A histidine on a target helix, with acidic and greasy neighbours on the same helix, is the landmark of this site. The target is a VapC-family toxin from Acidobacteriota, shown perhaps as a single domain; toxins of this family typically cut RNA. The binder is a nanobody, which reaches its target mainly through three loops, CDR1 to CDR3. Structures and verdicts alike come from computation: nobody has measured whether any change helps, harms or leaves binding alone.

Target sequence: MIGLDSNTLLRFILKDDPLHTPRARAVLHALTPQDPGWIGIGTLFEIVWVLTQGKKLPREAISHVLTELLLLDTLIFEQDEVLESALLRFRTTNADLSDCLIAASAKAAGCRITYTFDRIAARDAGMELAP

Starting binder: QVQLVESGGGLVQAGGSLRLSCVVSGSTLDGNFMGWYRQAPGKQRELVAAIIGDSIIFYVDSVKGRFTISKDNAKKTVYLQMNSLKPEDTADYFCNLRNLAESGGTVWGQGTQVTVSS

Modelled complex:
């Protein structure tokens, strides 16, 4: 099992670096279900930040890209249930995906409430306004 | 300076076809986000189809199987082939380019009108 950082995954997904994209593709194409790539939750948050804030991709494109990654049998997400839950909420509301991930991760850890000062996150992302 | 010019819109009967073209000047197509959006009167602009980083193709569910996005890098042109058109496809159609290699701004064309009569 091989760890993958956000930069390797983004070069593979976006094909935006003539030097590093071929190397990233070689790494991902060598993966198998018996020797898969590992995507930690920290890497996932960084990918989400780059796609939303750095590249400013549309919500539908971000959802599509991450869904395609989840379908690969050569990749293991640290908490794939958290990502799946967050994507469902992201597709059905106006919440930011990072907020959906924060709330879903907290719920998976057994938190009864995730507090926020953001009204949209409280309405849509599964958080609650802090008192 | 990057510029996008759309063409190929017009009036068409339901069930008909149109091919939209977007000619890009001042940039290459390689490694970019190339998207088609549409905006019906009184509605927000929505993403219809995109080529993301030369490898990932997205379609909104309402056009899957009817619309095909493609590009010709040599002509610096992005296409939207629209088949089996429905009155609900009536909108202004806009081409969009986003440079993925640089955290740059987005570029929009002026749009081309598609009207589908029943």
């Amino acid at each position: 099992m091989i760890g993958l950082d956000s930069n390797t995954l983004l070069r593979f997904i976006l094909k935006d670096d003539p030097l590093h994209t071929p190397r990233a593709r070689a790494v991902l194409h060598a993966l198998t279900p018996q020797d898969p790539g590992w995507i930690g939750i920290g890497t996932l948050f960084e990918i989400v930040w780059v796609l939303t804030q750095g590249k400013k991709l549309p919500r539908e494109a971000i959802s599509h890209v991450l869904t395609e990654l989840l379908l690969l049998d050569t990749l293991i997400f640290e908490q794939d249930e958290v990502l799946e839950s967050a994507l469902l909420r992201f597709r059905t509301t106006n919440a930011d995906l990072s907020d959906c991930l924060i709330a879903a991760s907290a719920k998976a850890a057994g938190c009864r409430i995730t507090y926020t000062f953001d009204r949209i996150a409280a309405r849509d992302a599964g958080m609650e306004l802090a008192p | 300076q990057v510029q996008l010019v759309e063409s190929g819109g017009g009036l068409v009967q339901a069930g008909g076809s149109l091919r939209l073209s977007c000619v890009v000047s001042g940039s290459t197509l390689d490694g970019n986000f190339m998207g088609w959006y549409r905006q019906a009167p009184g509605k927000q602009r929505e993403l219809v189809a995109a080529i993301i980083g030369d490898s990932i193709i997205f379609y909104v569910d309402s056009v899957k199987g009817r619309f095909t996005i493609s590009k010709d890098n040599a002509k610096k042109t992005v296409y939207l082939q629209m088949n089996s058109l429905k009155p609900e496809d009536t909108a202004d159609y806009f081409c969009n380019l986003r440079n993925l290699a640089e955290s740059g701004g987005t570029v929009w064309g002026q749009g081309t009108q598609v009207t589908v009569s029943s």

Residues are numbered sequentially along each chain. The landmark is target His64. In the starting model, binder Phe58 (CDR2) packs against it and target Glu60, while the backbone of binder Ile57 hydrogen-bonds to it. Binder Ile52 and Ile56 rest on target Ala61 and Ile13, and Ser55 on Lys15. Binder Phe33 (CDR1) covers target Leu57 and Pro58, and framework Leu47 also meets Pro58. In CDR3, Arg98 and Leu100 meet target Lys56 and Lys55. This design is the first reference; each step makes its replacements in the current one.

If you have time, could you check whether F33Y, I52Y and F58H together give the target a stronger partner than the reference? No, a much weaker one is predicted, so the reference stays. Phe33 covers Leu57 and Pro58, Ile52 sits on Ala61, and Phe58 lies against Glu60 and His64; the variant has no reliable modelled placement to replace these contacts. Tyrosine's extra bulk at position 52 may be part of the trouble, but the three changes cannot be separated.

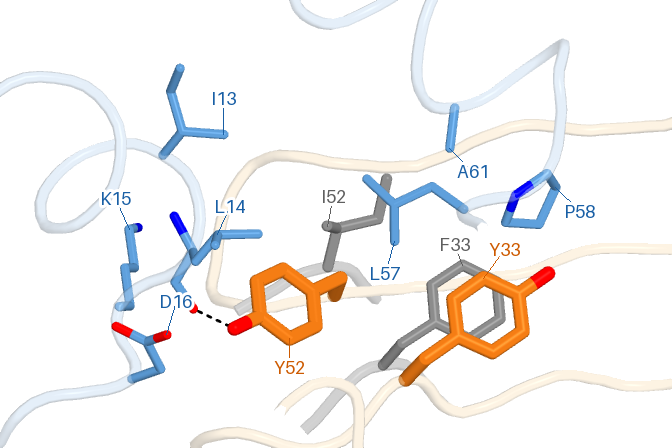
Binder replacements I52Y and F33Y near target Ala61, Leu57 and Pro58, with the old side chains gray, the new ones orange and the target's residues blue. The close-ups each come from a single predicted structure, whose polar contacts are dashed; a bond that most other predictions lack is treated as absent in the text.

Would S55N in CDR2, with R98I and E102S in CDR3, likely compromise the binder's hold? Unlikely; the hold is predicted to tighten by a large margin, and all three become part of the reference. Arg98 hydrogen-bonds to the backbone of target Lys56 and packs on it; Ile98 rests on Leu57 instead. Glu102 has no steady contact, whereas the backbone of Ser102 bonds to Lys55. Asn55 only grazes Arg25, in place of Ser55's contact with Lys15. Removing a positive charge from beside target lysines probably helps, though the credit is shared.

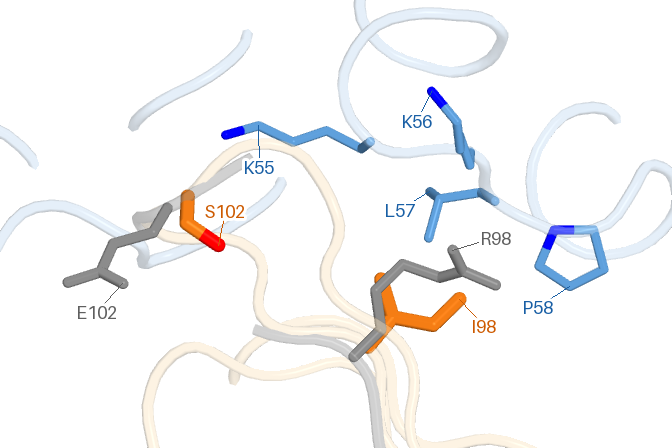
Binder replacements R98I and E102S beside target Lys55, Lys56, Leu57 and Pro58.

Would ordering F33I, G53L and S102N give a better binder than the reference? No, a far worse binder is expected, and none is kept. Phe33 packs on target Leu57 and Pro58, Gly53 (CDR2) lightly approaches Ile13, Leu14 and Lys15, and the backbone of Ser102 bonds to Lys55. No trustworthy pose emerges for the variant. Leucine adds bulk where glycine has no side chain, which may crowd the site, but any of the three could be responsible.

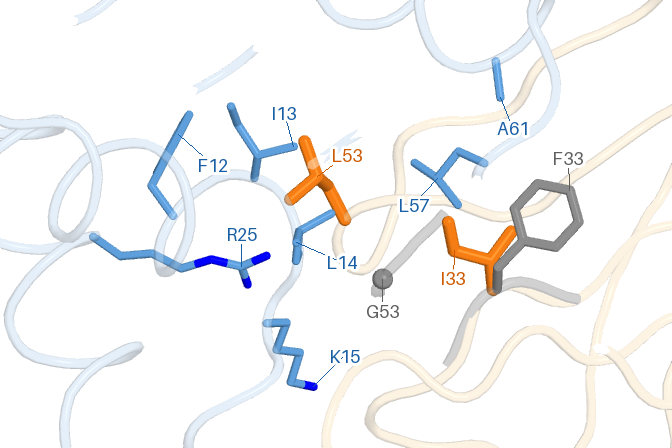
Binder replacements G53L and F33I, laid onto the earlier design's pose, near target Leu14, Lys15, Leu57 and Ala61.

Could F33V, I56L and S102L make the target a stronger partner than it has now? No, a much weaker one by prediction; the reference is unchanged. Phe33 and Ser102 hold the contacts just described, and Ile56 packs on target Ile13 and Val65. The model cannot place the variant with confidence. Valine is smaller than phenylalanine and probably covers less of Leu57 and Pro58, while I56L keeps a similar size and greasiness and offers no obvious explanation.

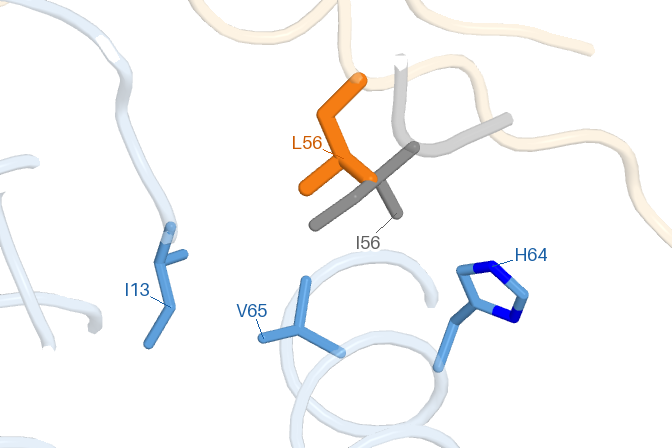
Binder replacement I56L near target Ile13, His64 and Val65.

Is the hold likely to suffer from F33Y, G53K and S103G? Yes, it is likely to be badly compromised, according to the prediction, so these are dropped. Phe33 covers Leu57 and Pro58, Gly53 passes close to target Lys15, and Ser103 (CDR3) just reaches Gly54. The variant's placement is too uncertain to read new contacts. Lysine brings a long, charged side chain to a spot that had none, a plausible but unisolated cause.

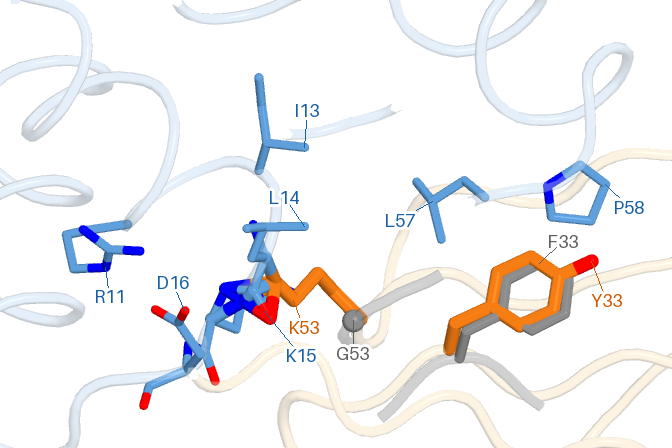
Binder replacements G53K and F33Y near target Leu14, Lys15, Leu57 and Pro58.

Would I56M and F58Y in CDR2, plus T106E in CDR3, be worth ordering over the reference? Yes, a better binder is predicted, and all three are carried forward. Ile56 packs on target Ile13 and Val65; Met56 covers His64, Val65 and Glu68, probably because its side chain is longer. Tyr58 keeps Phe58's contacts with Glu60 and His64, and position 106 has no steady contact before or after. Phe33 also gains Ala61, while Ser102 loses its backbone bond to Lys55. The gain belongs to the trio.

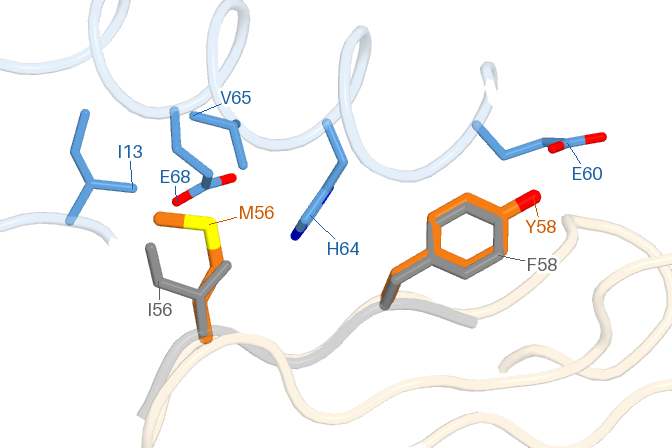
Binder replacements I56M and F58Y near target Glu60, His64, Val65 and Glu68.

Do M34L in CDR1, with N99V and G105S in CDR3, offer the target a stronger partner? No, an equivalent one is predicted, and the reference stays. None of these positions steadily touches the target with either residue, which fits the flat result. Ser102 regains its backbone bond to Lys55, yet no clear predicted benefit follows.

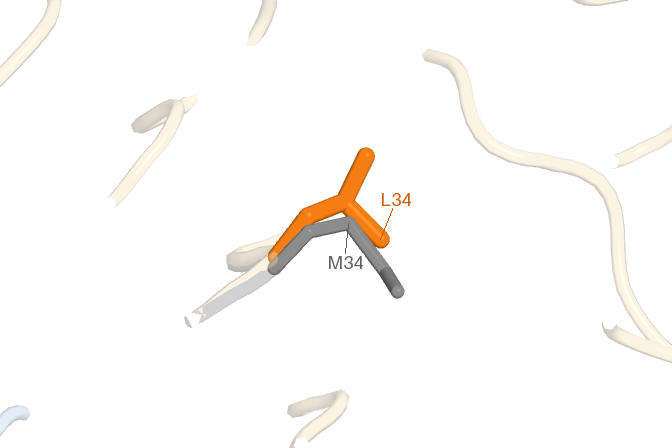
Binder replacement M34L, with no target residue close enough to be drawn.

Would D54A and I57G in CDR2, with A101G in CDR3, likely weaken the hold? Yes, severely, by prediction; none is retained. Asp54 packs on target Lys15, but Ala54 only grazes it. The backbone of Ile57 bonds to His64, while Gly57 merely comes near. Ala101 lightly meets Asp16 and Lys55, and Gly101 keeps only a trace of the latter. Losing a negative charge beside Lys15 probably hurts, although the other changes may too.

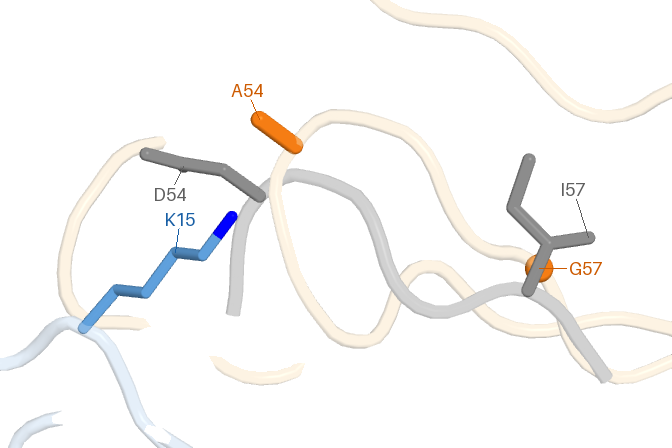
Binder replacements D54A and I57G near target Lys15.

Would ordering D54E, I57V and I98F improve on the reference? No, a far worse binder is expected, so the reference holds. Asp54 packs on Lys15, the backbone of Ile57 bonds to His64, and Ile98 covers target Leu57. The variant yields no dependable arrangement. The replacements keep the charge at 54 and greasy residues at 57 and 98, so the contacts do not explain the size of the loss.

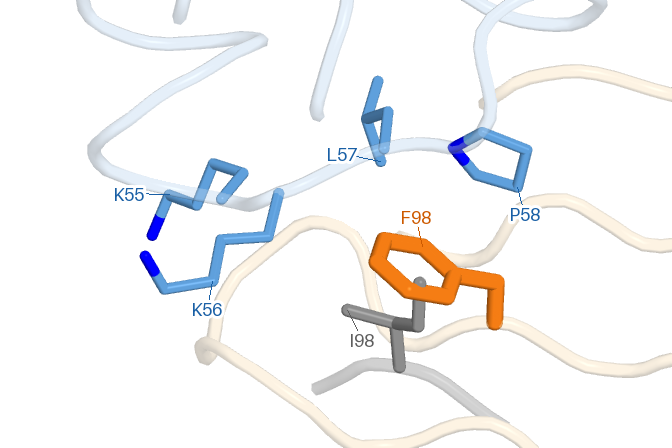
Binder replacement I98F near target Lys55, Lys56, Leu57 and Pro58.

Might I52G, Y58D and L100T together give the target a stronger partner? No, a much weaker one is predicted, and nothing is carried over. Ile52 packs on target Ala61 and Val65, Tyr58 on Glu60 and His64, and Leu100 on Leu14, with its backbone bonded to Lys55. No convincing pose is found for the variant. Glycine has no side chain to cover Ala61 and Val65, a likely contributor among three.

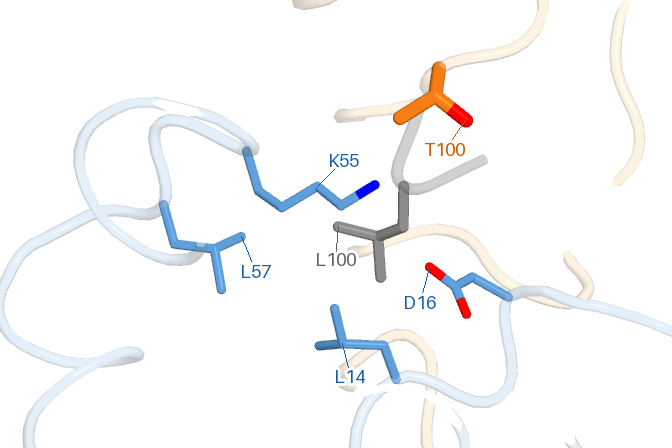
Binder replacement L100T, laid onto the earlier design's pose, near target Leu14, Asp16, Lys55 and Leu57.

Are G53E, N55S and Y58P, all in CDR2, likely to compromise the hold? Yes, heavily, the prediction says; the reference remains. Gly53 and Asn55 only skim target Leu14 and Lys15, but Tyr58 packs on Glu60 and His64. The variant cannot be positioned reliably. Proline lacks tyrosine's aromatic ring, so that packing is probably lost, though the test does not isolate it.

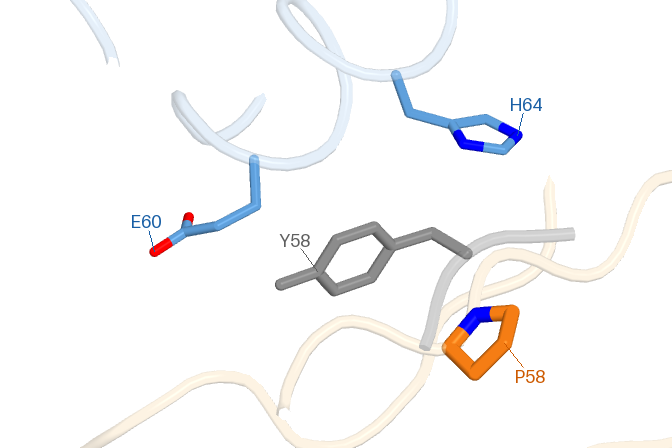
Binder replacement Y58P near target Glu60 and His64.

Would T28S in CDR1, M56N in CDR2 and G104S in CDR3 make a better binder to order? No, a worse one is predicted, and the reference stays. Met56 packs on His64, Val65 and Glu68; Asn56 instead hydrogen-bonds to His64 and Glu68. Position 28 touches nothing steadily in either version, and position 104 loses a faint approach to Gly54. The new bonds probably do not repay the lost greasy contact, if position 56 is what matters here.

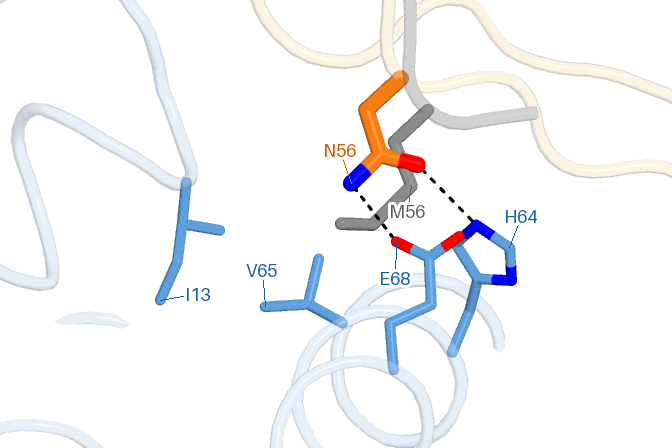
Binder replacement M56N near target His64, Val65 and Glu68.

Can I52R, S103H and G104S turn the reference into a stronger partner? No, a much weaker one is expected, and all three are set aside. Ile52 packs on Ala61 and Val65, while Ser103 and Gly104 barely reach Gly54. The model gives no firm placement for the variant. A charged arginine is poorly suited to the greasy contact Ile52 makes, a likely but unproven cause.

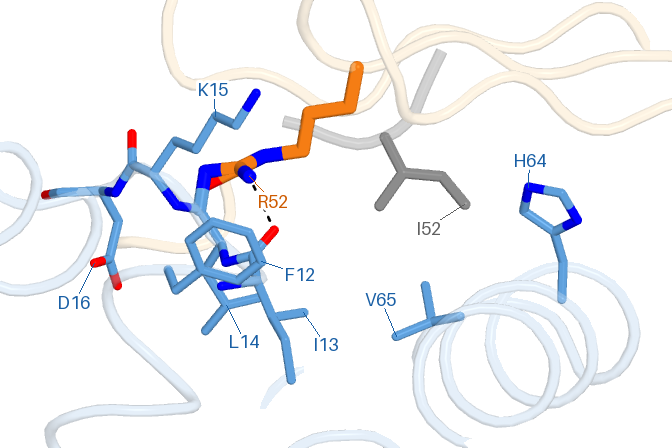
Binder replacement I52R near target Leu14, Lys15, His64 and Val65.

Would G53A, I57F and Y58N likely loosen the hold? Yes, by a large margin in the prediction, so the reference is kept. The binder also adopts a different pose: Ala53 packs on target Phe12, Phe57 only nears Leu72, and the side chain of Asn58 bonds to the backbone of Glu68 while packing on Leu71. The reference's backbone bond from Ile57 to His64 and Tyr58's packing on Glu60 and His64 are gone. Phenylalanine's added bulk at 57 may contribute, but the shift blurs any single cause.

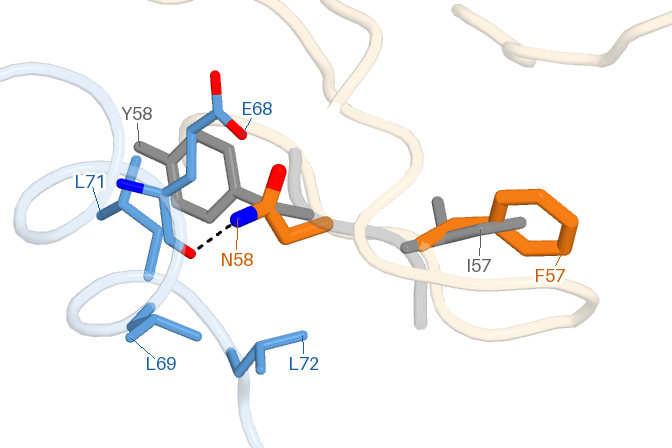
Binder replacements Y58N and I57F near target Glu68, Leu69, Leu71 and Leu72, with the old binder laid onto the variant's pose.

Would ordering L29V and M34L in CDR1, with G105S in CDR3, bring a better binder? Yes, a better binder is predicted, and all three join the reference. None steadily touches the target before or after; the differences appear elsewhere. Asp30 and Asp54 form salt bridges with target Lys15, and the backbone of Gly53 bonds to Arg25, while Met56 gives up His64. Those opposite charges probably help. M34L and G105S showed no gain alongside N99V, which hints at L29V without proving it.

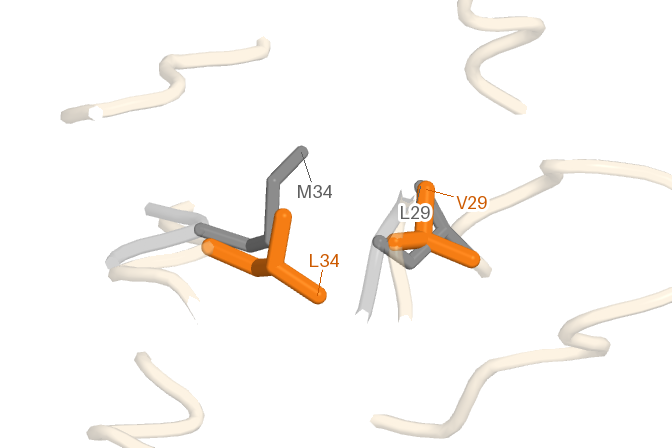
Binder replacements L29V and M34L, with no target residue close enough to be drawn.

Does combining G53A, Y58D and G104V give the target a stronger partner? No, a much weaker one is predicted, leaving the reference as it is. The backbone of Gly53 bonds to Arg25, Tyr58 packs on Glu60 and His64, and Gly104 brushes Gly54 and Lys55. The variant's pose cannot be trusted. Aspartate would put a negative charge near Glu60's own, a probable handicap, though not a separate test.

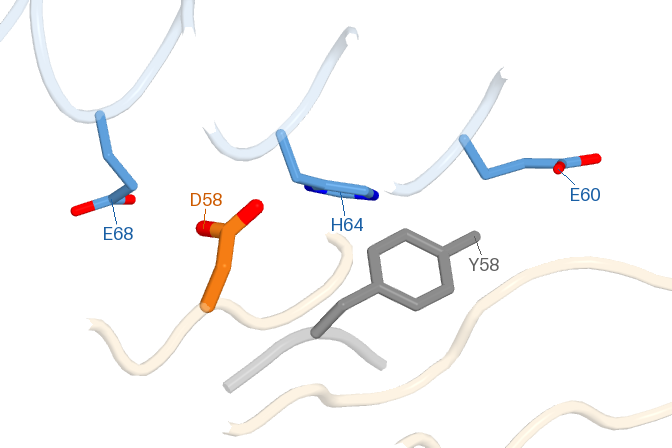
Binder replacement Y58D near target Glu60, His64 and Glu68.

Would D30S in CDR1, with N55S and M56I in CDR2, likely compromise the hold? Yes, a weaker hold is predicted, and none is adopted. Asp30's salt bridge with Lys15 disappears. Asn55 packs on Phe12 and bonds to its backbone, whereas Ser55 bonds to Lys15. Met56 covers Val65, Glu68 and Leu69, but Ile56 keeps only Val65, and Gly53 loses its backbone bond to Arg25. Losing the charge pairing at 30 probably costs something, as one of several losses.

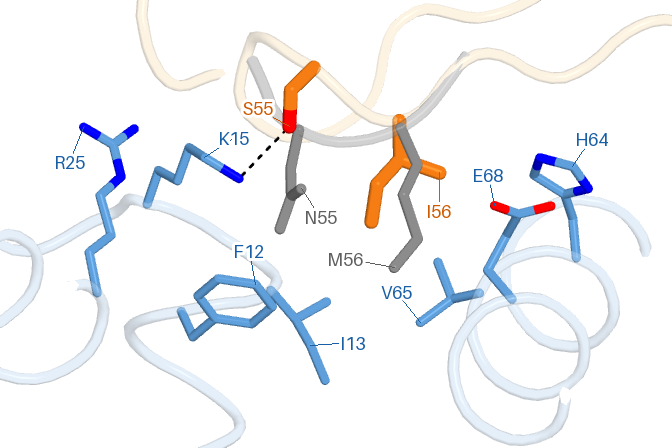
Binder replacements M56I and N55S near target Phe12, Lys15, Val65 and Glu68.

Would N55T and Y58F in CDR2, with L100Y in CDR3, be a better order than the reference? No, an equivalent binder is predicted, so the reference stands. Thr55 drops Asn55's contacts with Phe12, and Phe58 keeps Tyr58's packing on Glu60 and His64. Leu100 packs on Leu14 and Lys55; Tyr100 adds Asp16 and Leu57 and keeps the backbone bond to Lys55. Gly53's bond to Arg25 and Met56's contact with Leu69 are lost. Tyrosine's larger surface may offset some losses.

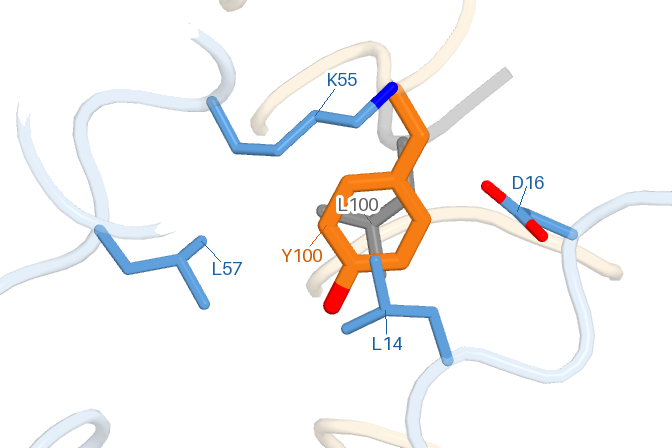
Binder replacement L100Y near target Leu14, Asp16, Lys55 and Leu57.

The overall best is therefore the reference that took in L29V, M34L and G105S, on top of S55N, R98I, E102S, I56M, F58Y and T106E. It is predicted to be far better than the starting design.

Final binder: QVQLVESGGGLVQAGGSLRLSCVVSGSTVDGNFLGWYRQAPGKQRELVAAIIGDNMIYYVDSVKGRFTISKDNAKKTVYLQMNSLKPEDTADYFCNLINLASSGSEVWGQGTQVTVSS

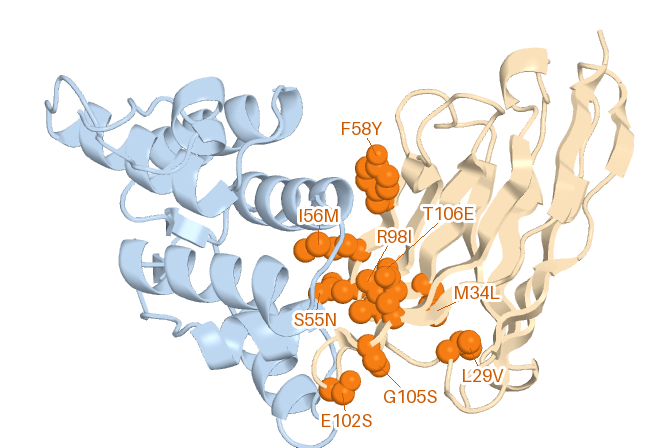
The whole final complex, with the target pale blue, the binder pale orange and the side chains that differ from the start shown as orange spheres.

What does this target want from a binder? Around His64, the predictions favor a large aromatic ring at binder position 58: phenylalanine and tyrosine both serve, while histidine, aspartate, proline and asparagine appear only in losing sets. Position 56 favors methionine, which reaches along the helix; isoleucine, leucine and asparagine fare worse in company. Isoleucine is the safest choice at 52, against Ala61 and Val65, and at 57, whose backbone meets His64.

Near Lys15, they favor aspartate at 54 and probably at 30. Glycine at 53 looks best left alone, since every set replacing it does far worse. Asparagine at 55 seems useful but not essential, given the even result with threonine.

Beside Lys55, Lys56 and Leu57, they favor isoleucine over arginine at 98, serine at 102, and leucine or perhaps tyrosine at 100. Phenylalanine at 33 remains the best supported cover for Leu57 and Pro58. Things to avoid are positive charge beside the lysines, negative charge beside Glu60, and polar or missing side chains where Ile52 packs. Because replacements were always tested in threes, these are leanings rather than rules, and only experiment can show whether any of these designs binds.